Scientist: How does a small helical protein grip a surface where nonpolar side chains and prolines lie among charged groups? It has to cover the greasy parts without stranding charges away from water. Here the target is bacterial gluconokinase, and the binder is a 66-residue minibinder.

The target sequence is MTPDPAHPIVILMGVSGAGKTTVGRALAERTGWAFIDADDVHPPENVAKMARGEPLTDADREPWLRALAALIDAHRARGGALVLACSALRARYRDLLRRPEVRFVFLEGDRETIRERLEARTGHYMKAGLLKSQFEALERPRHALVLDVRRSVPELVEAVVRYLENQPEDR

The starting binder is QKKKEEQEAAHIAIVAAIVIFKENGFNKENVEIYLKEFEKYPEYFKEMAEVNPKFKKFLEELLKYR

Backbone model:
């Protein structure tokens, strides 16, 4: 039985500074779809850890990932389209979120490009340890649209729209 | 642990509430549901409001209906 994904769920993934939130909001505005930033669904303990600059462990991420999976399933049940900005750096995390309606888009950039973007946006020096840990955690997706972060936001949004419009229904 | 499982259930309810509110705003039916969930997990709702400004705004609007 072929699923009928009239309402896709797009997950924009990549390291911090890749532009997930900026591209995600622009994509949602372009399509009229809902936008959710996965960082908004962290439990309070995780927010406190991140505020101190501490990396999250896999155990810290478990309740966050369960909440994201439940969110995705709620949108699937209502037939609602969704743009979700979520780092999703590990293949295991992506597997927990994967559904027939889910499409991963990987915003890819090298460490120097990402560092420059973060510094330009914040005006502050990016801590090398935090950026390094994100790149070490990143497991490149096998089944995702891969886009270069150096492209402009309108170009990235258009590339995603074209990708979604051209997906075969028998896939 | 029973308390940890209850906190996870509260967290999932909060995430769903944020999404539904953002999409639909408050109406008669969903206000009753959200107030019932707040009554189940009042301390967790308050903890989320301390760390999530979008949820803080949601909770402030919700409590006007009490």

Colleague: All the structures and outcomes here are computed predictions, with no experimental confirmation. At the start, the binder's first helix lays V15 and V19 across a patch formed by the target's I36, V41, A67 and L71. Its third helix gathers Y44, M48 and V51 around the target's P44. Polar contacts surround both.

Scientist: The first step is E47->K, in the binder's third helix. What happens?

Colleague: Predicted binding is essentially unchanged. The glutamate only grazes the target's P44, while lysine rests its long chain against the ring. That seems too little to matter, and the starting sequence remains the working design.

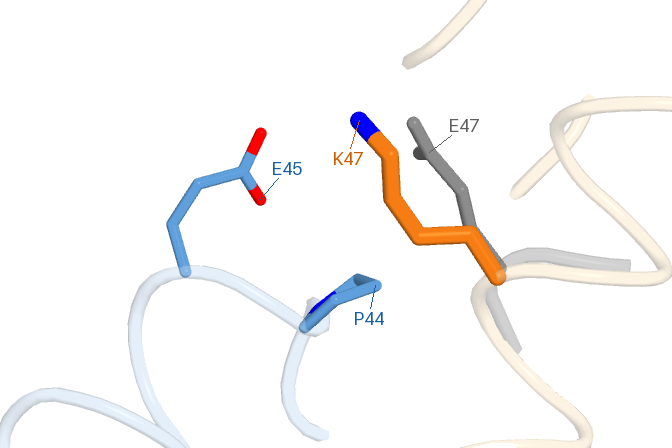
E47->K near the target's P44 and E45, with the old side chain gray, the new one orange and target residues blue. The close-ups each come from a single predicted structure, whose polar contacts are dashed; only those that persist from model to model count as bonds in the text.

Scientist: What about E8->D + I12->T + N24->D, all in the first helix?

Colleague: The model gives about the same binding, so they are left out. D8 keeps the salt bridge to the target's R66 and adds contact with P63. T12, like isoleucine, just brushes the target's A67 and A70. D24 gains a salt bridge to the target's R78, but exposed ion pairs often yield little because water competes for both charges.

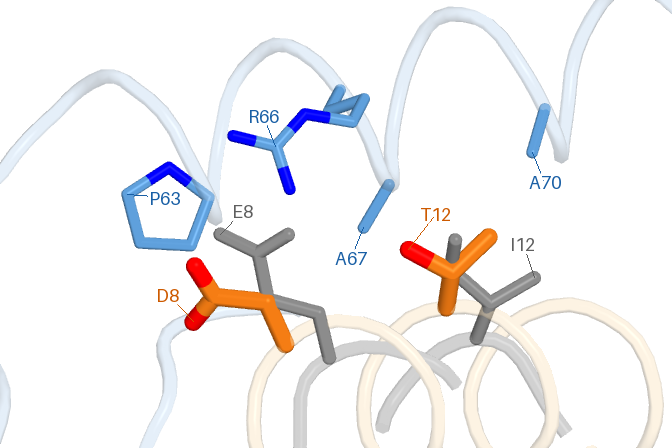
E8->D and I12->T beside the target's P63, R66, A67 and A70.

Scientist: And H11->W + Y44->F?

Colleague: Predicted binding is weaker, and the binder has no reliable placement. Beforehand, H11 hydrogen-bonds to the backbone of the target's V41 and leans on P43, while Y44 lies against the target's P44. Tryptophan may be too bulky to preserve that bond, but the loss of the tyrosine hydroxyl could also matter.

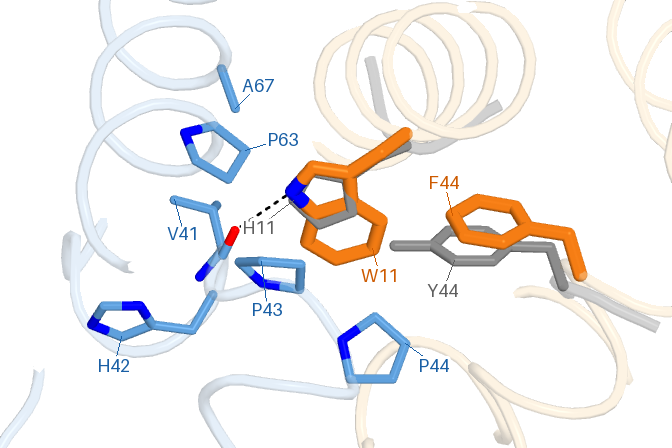
H11->W and Y44->F with the target's V41 to P44, P63 and A67.

Scientist: How does E47->K + M48->F fare?

Colleague: This pair strengthens predicted binding and becomes the working design. Methionine meets only the target's P44, whereas F48 spans both V41 and P44. K47 rests on P44 and forms a salt bridge with the target's E45. Elsewhere, the binder's I12 settles against A67, and its K54 lies less closely against D40. Since E47->K alone changes little, the likely source is phenylalanine's broad nonpolar face, perhaps helped by the lysine.

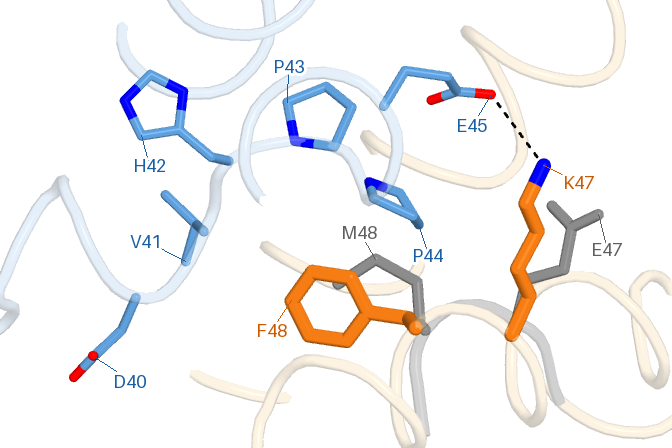
M48->F and E47->K along the target's D40 to E45.

Scientist: Next is V15->L + V19->I + F48->L.

Colleague: Binding is predicted to be much weaker, with no dependable pose. In the working design, V15 sits against the target's V41, A67 and L71, and V19 against I36, L71 and H75. Larger side chains might push the helix off that surface, while L48 gives up the aromatic ring. Any of these could contribute.

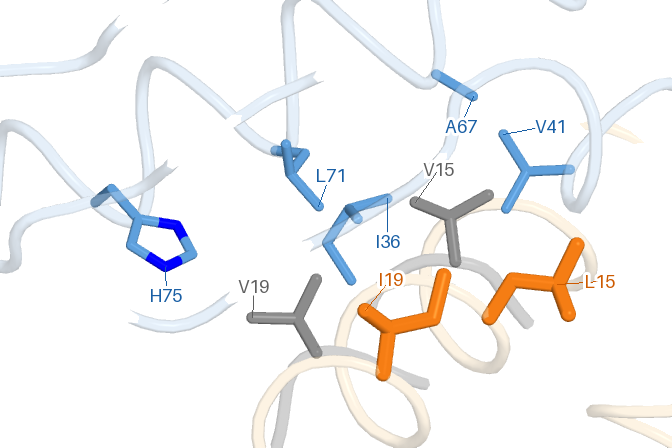
V19->I and V15->L, with the variant laid onto the earlier design's pose, near the target's I36, V41, A67, L71 and H75.

Scientist: What does E23->D + V51->L do?

Colleague: It weakens predicted binding sharply, and the model cannot settle on a complex. E23 touches the target's A34, hydrogen-bonds to H75 and pairs with R78, and the shorter aspartate may not reach them. V51 fits against the target's P44 and V47, where leucine may be crowded. The two effects cannot be separated.

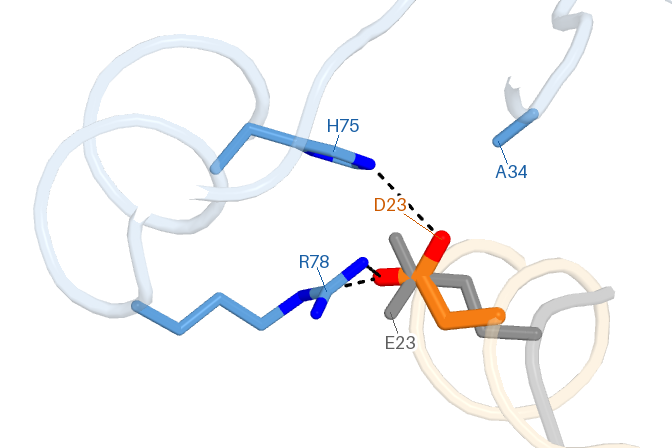
E23->D facing the target's A34, H75 and R78.

Scientist: Then V19->A + N52->S?

Colleague: Predicted binding is far weaker, and the binder's position is uncertain. Alanine offers less surface to the target's I36, L71 and H75. In the binder's loop, N52 hydrogen-bonds to the backbone of the target's D40, and serine may be too short to do so. This step alone cannot tell us which matters.

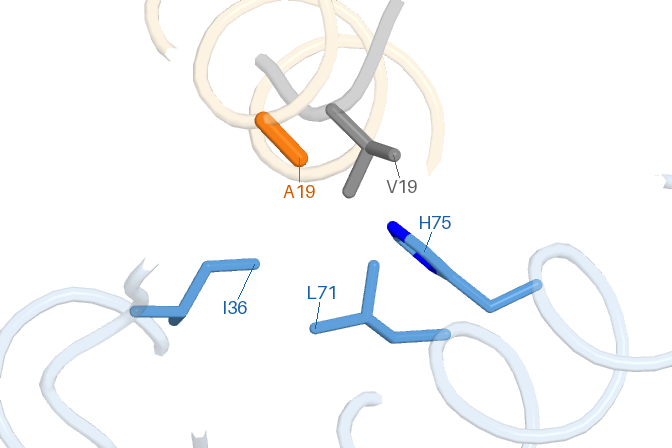
V19->A beside the target's I36, L71 and H75.

Scientist: How about E8->L + I18->V?

Colleague: There is no real shift in predicted binding, and the working design stays. L8 trades the salt bridge with the target's R66 for nonpolar contact with P63 and R66. I18 only skims the target's I36 and V41, and valine still skims V41. Position 8 appears able to use either kind of chemistry.

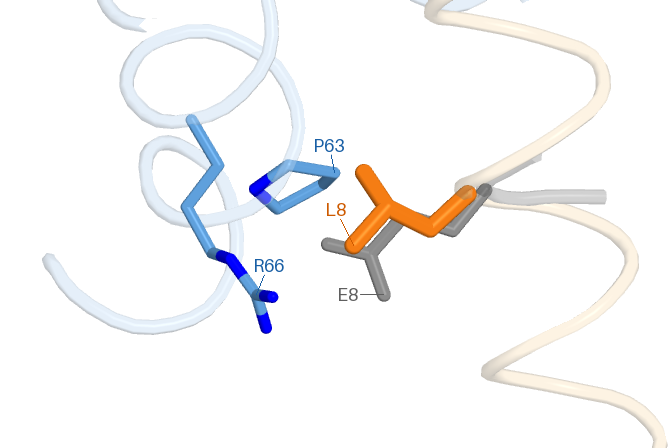
E8->L next to the target's P63 and R66.

Scientist: What comes of E23->V + F48->W?

Colleague: Weaker predicted binding. V23 loses the glutamate's polar bonds and only brushes the target's H75 and R78. W48 keeps contact with the target's V41 and P44 and extends to P43. That extra reach may fit awkwardly, or simply fail to offset the change at 23.

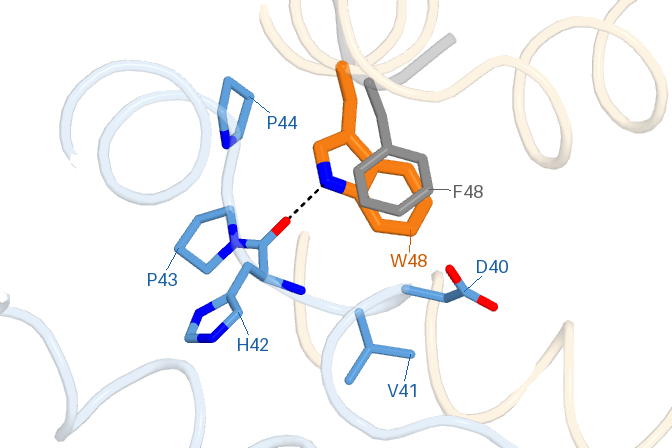
F48->W over the target's D40 to P44.

Scientist: And V15->Y + F48->M + V51->F?

Colleague: The model expects much weaker binding and finds no convincing arrangement. Large rings replace the valine facing the target's V41, A67 and L71 and the one facing P44 and V47. Crowding is plausible at either site, and position 48 also returns to methionine, which earlier reaches only P44.

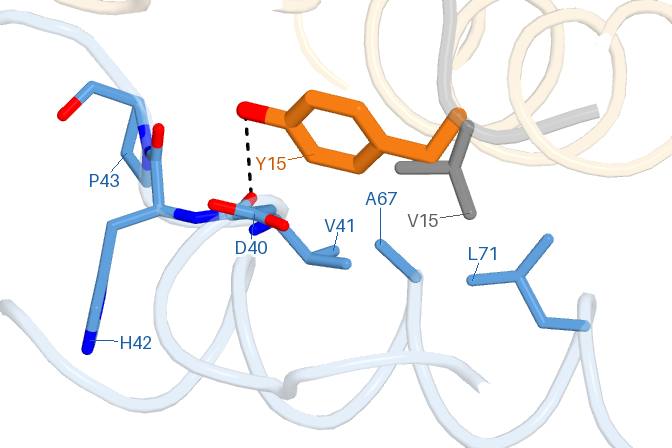
V15->Y among the target's D40 to P43, A67 and L71.

Scientist: Take E8->D + K46->L.

Colleague: Predicted binding comes out weaker. D8 retains the salt bridge to the target's R66, neither residue at 46 holds a lasting target contact, and the binder's K22 even gains a hydrogen bond to the backbone of the target's F35. The contacts do not explain this loss.

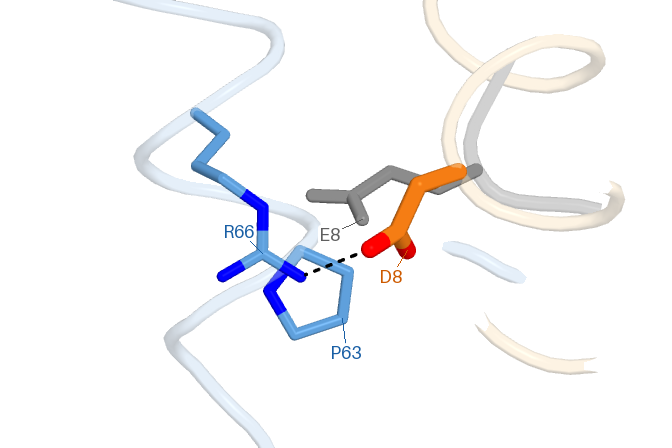
E8->D near the target's P63 and R66.

Scientist: What happens with V15->T + K22->R?

Colleague: They weaken predicted binding. Threonine is close to valine in shape, but it keeps only the contact with the target's L71, losing V41 and A67. Its hydroxyl probably suits this nonpolar patch poorly. R22, though, only grazes the target's F35 and I36, where lysine lies against I36, so both may contribute.

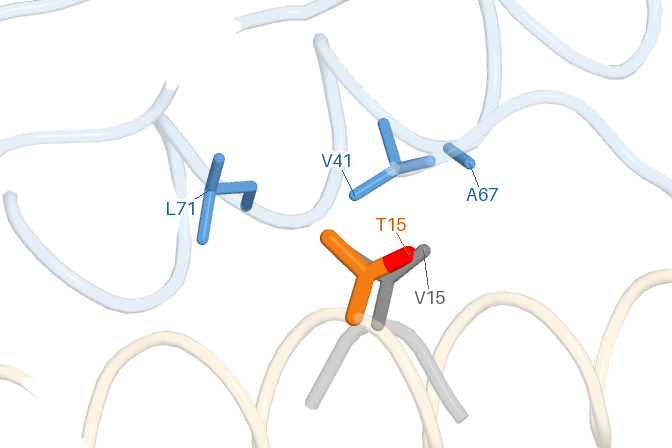
V15->T facing the target's V41, A67 and L71.

Scientist: And K22->P by itself?

Colleague: The prediction is weaker binding. Proline gives up the lysine's contact with the target's I36. The binder's E23 also loses its hydrogen bond to H75, and F48 slips off V41. Proline lacks the backbone NH that a helix uses, so a distorted first helix could account for these wider losses.

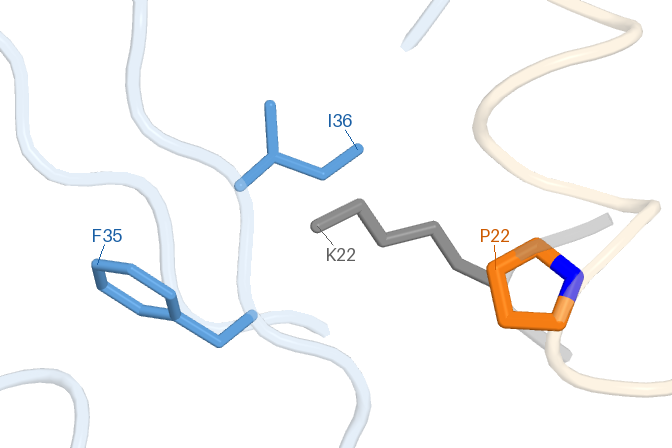
K22->P beside the target's F35 and I36.

Scientist: What about A16->L?

Colleague: Predicted binding is stronger, and L16 joins the working design. Alanine has no lasting contact, while leucine lightly reaches the target's A70, L71 and A74. The binder's E23 also settles against H75. Leucine probably extends the nonpolar interface along this target helix, whose small alanines leave it room.

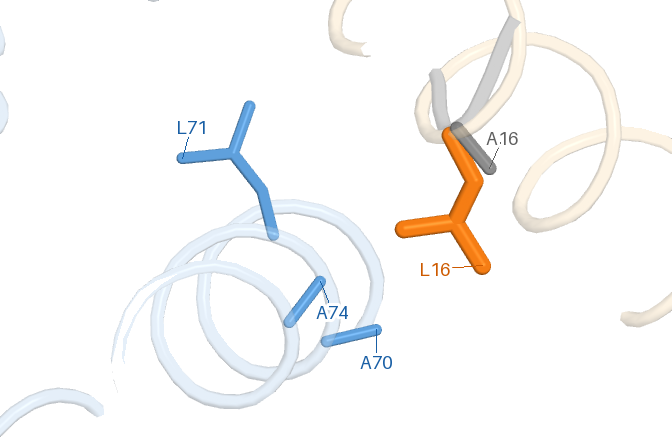
A16->L alongside the target's A70, L71 and A74.

Scientist: How does H11->F do?

Colleague: It makes predicted binding weaker. Phenylalanine lies against the target's V41, H42 and P43, but cannot make histidine's hydrogen bond to the V41 backbone. The binder's K22 also leaves I36, although K54 regains close contact with D40. The hydrogen bond seems worth more than added nonpolar surface, which is also consistent with the earlier tryptophan result.

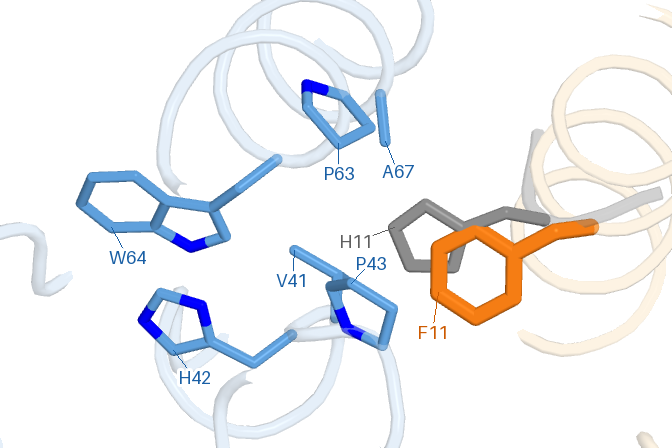
H11->F with the target's V41, H42, P43, P63, W64 and A67.

Scientist: Now E6->Y + V19->G.

Colleague: Stronger binding is predicted, and both are carried forward. Position 6 has no sustained target contact before or after. G19 only grazes the target's I36, L71 and H75, which valine covers, and the binder's E23 loses its contacts with H75. These changes do not explain the gain. They do show that valine is dispensable in this setting, which raises suspicion about N52->S in the earlier V19->A pair.

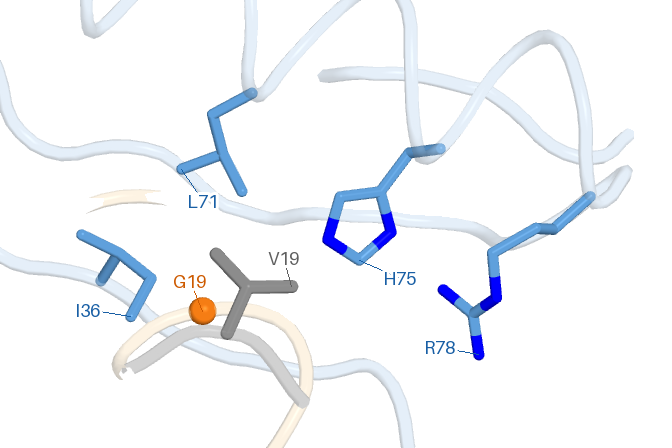
V19->G near the target's I36, L71, H75 and R78.

Scientist: What about I12->T + E23->A + N24->D?

Colleague: Predicted binding grows stronger, so all three enter the working design. T12 touches the target's A67 more lightly than isoleucine and skims A70. A23 gives up the salt bridge to the target's R78 and just brushes A34, H75 and R78, while position 24 remains without a lasting contact. The binder's E8 gains contact with P63. Smaller side chains might let the helix settle differently. I12->T and N24->D also appear in an earlier neutral step, but in a different background, so E23->A cannot take sole credit.

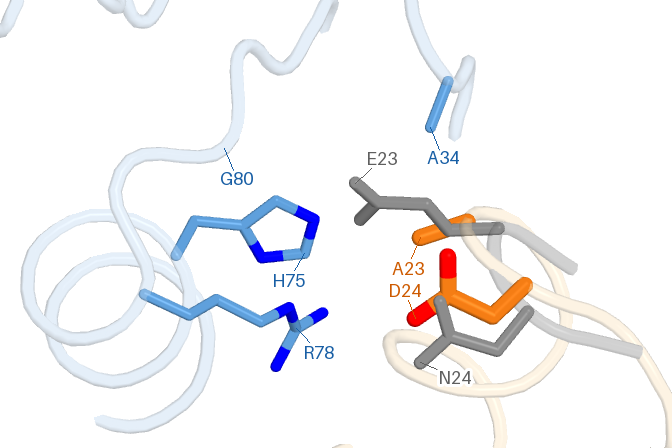
E23->A and N24->D near the target's A34, H75, R78 and G80.

Scientist: And Q7->D + I33->E + F38->Y?

Colleague: Predicted binding stays about level, and they are not kept. Q7 grazes the target's E45, and D7 puts a like charge near it. Positions 33 and 38, in the second helix, have no lasting target contact either way. The binder's D24 gains a salt bridge to R78, which might offset the repulsion.

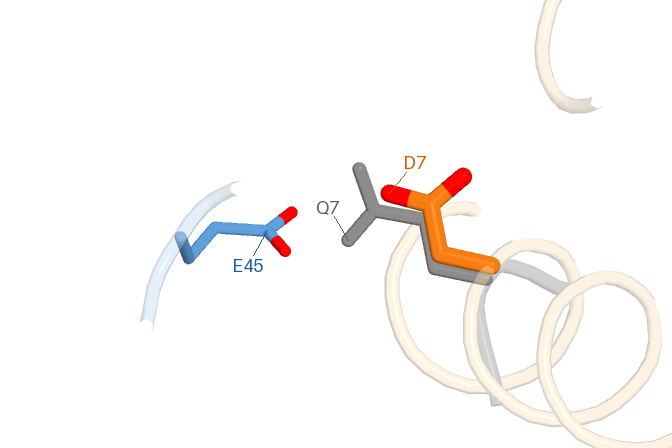
Q7->D next to the target's E45.

Scientist: Which design is best overall?

Colleague: The one carrying E6->Y + I12->T + A16->L + V19->G + E23->A + N24->D + E47->K + M48->F. Its predicted binding is much stronger than the starting binder's, and its interface is modelled with confidence.

Its sequence is QKKKEYQEAAHTAIVLAIGIFKADGFNKENVEIYLKEFEKYPEYFKKFAEVNPKFKKFLEELLKYR

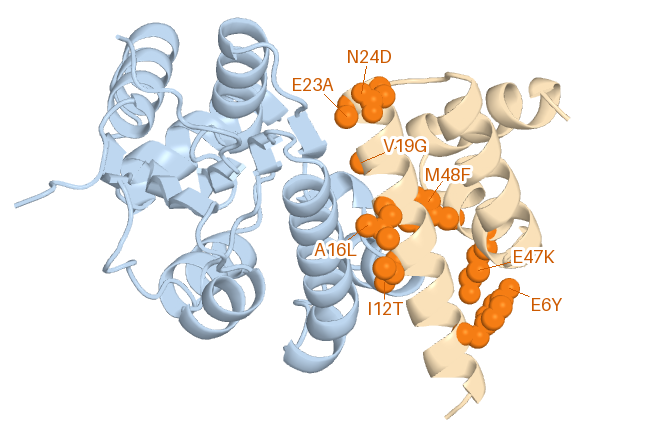
The whole final complex, with the target pale blue, the binder pale orange and side chains that differ from the start as orange spheres.

Scientist: So what does this target want from a binder?

Colleague: The predictions favor nonpolar side chains of suitable size. In the first helix, that means compact V15 against the target's V41, A67 and L71, with L16 reaching A70 and the chain of K22 against I36. In the third, F48 spans the target's V41 and P44, with Y44, K47 and V51 also gathered around P44.

They also favor hydrogen bonds to the target's backbone, from the binder's H11 to V41 and, less certainly, from N52 to D40. The binder's E8 and K54 pair with the target's R66 and D40, though K54 also sits near the like-charged R25. Position 8 seems tolerant, and glycine at 19 and alanine at 23 are compatible with the strongest predicted binding.

The clearest things to avoid are proline at 22 and a purely nonpolar ring at 11. Bulkier residues at 15 or 51, threonine at 15 and replacements for F48 also look unfavorable, although that evidence comes only from combined mutations.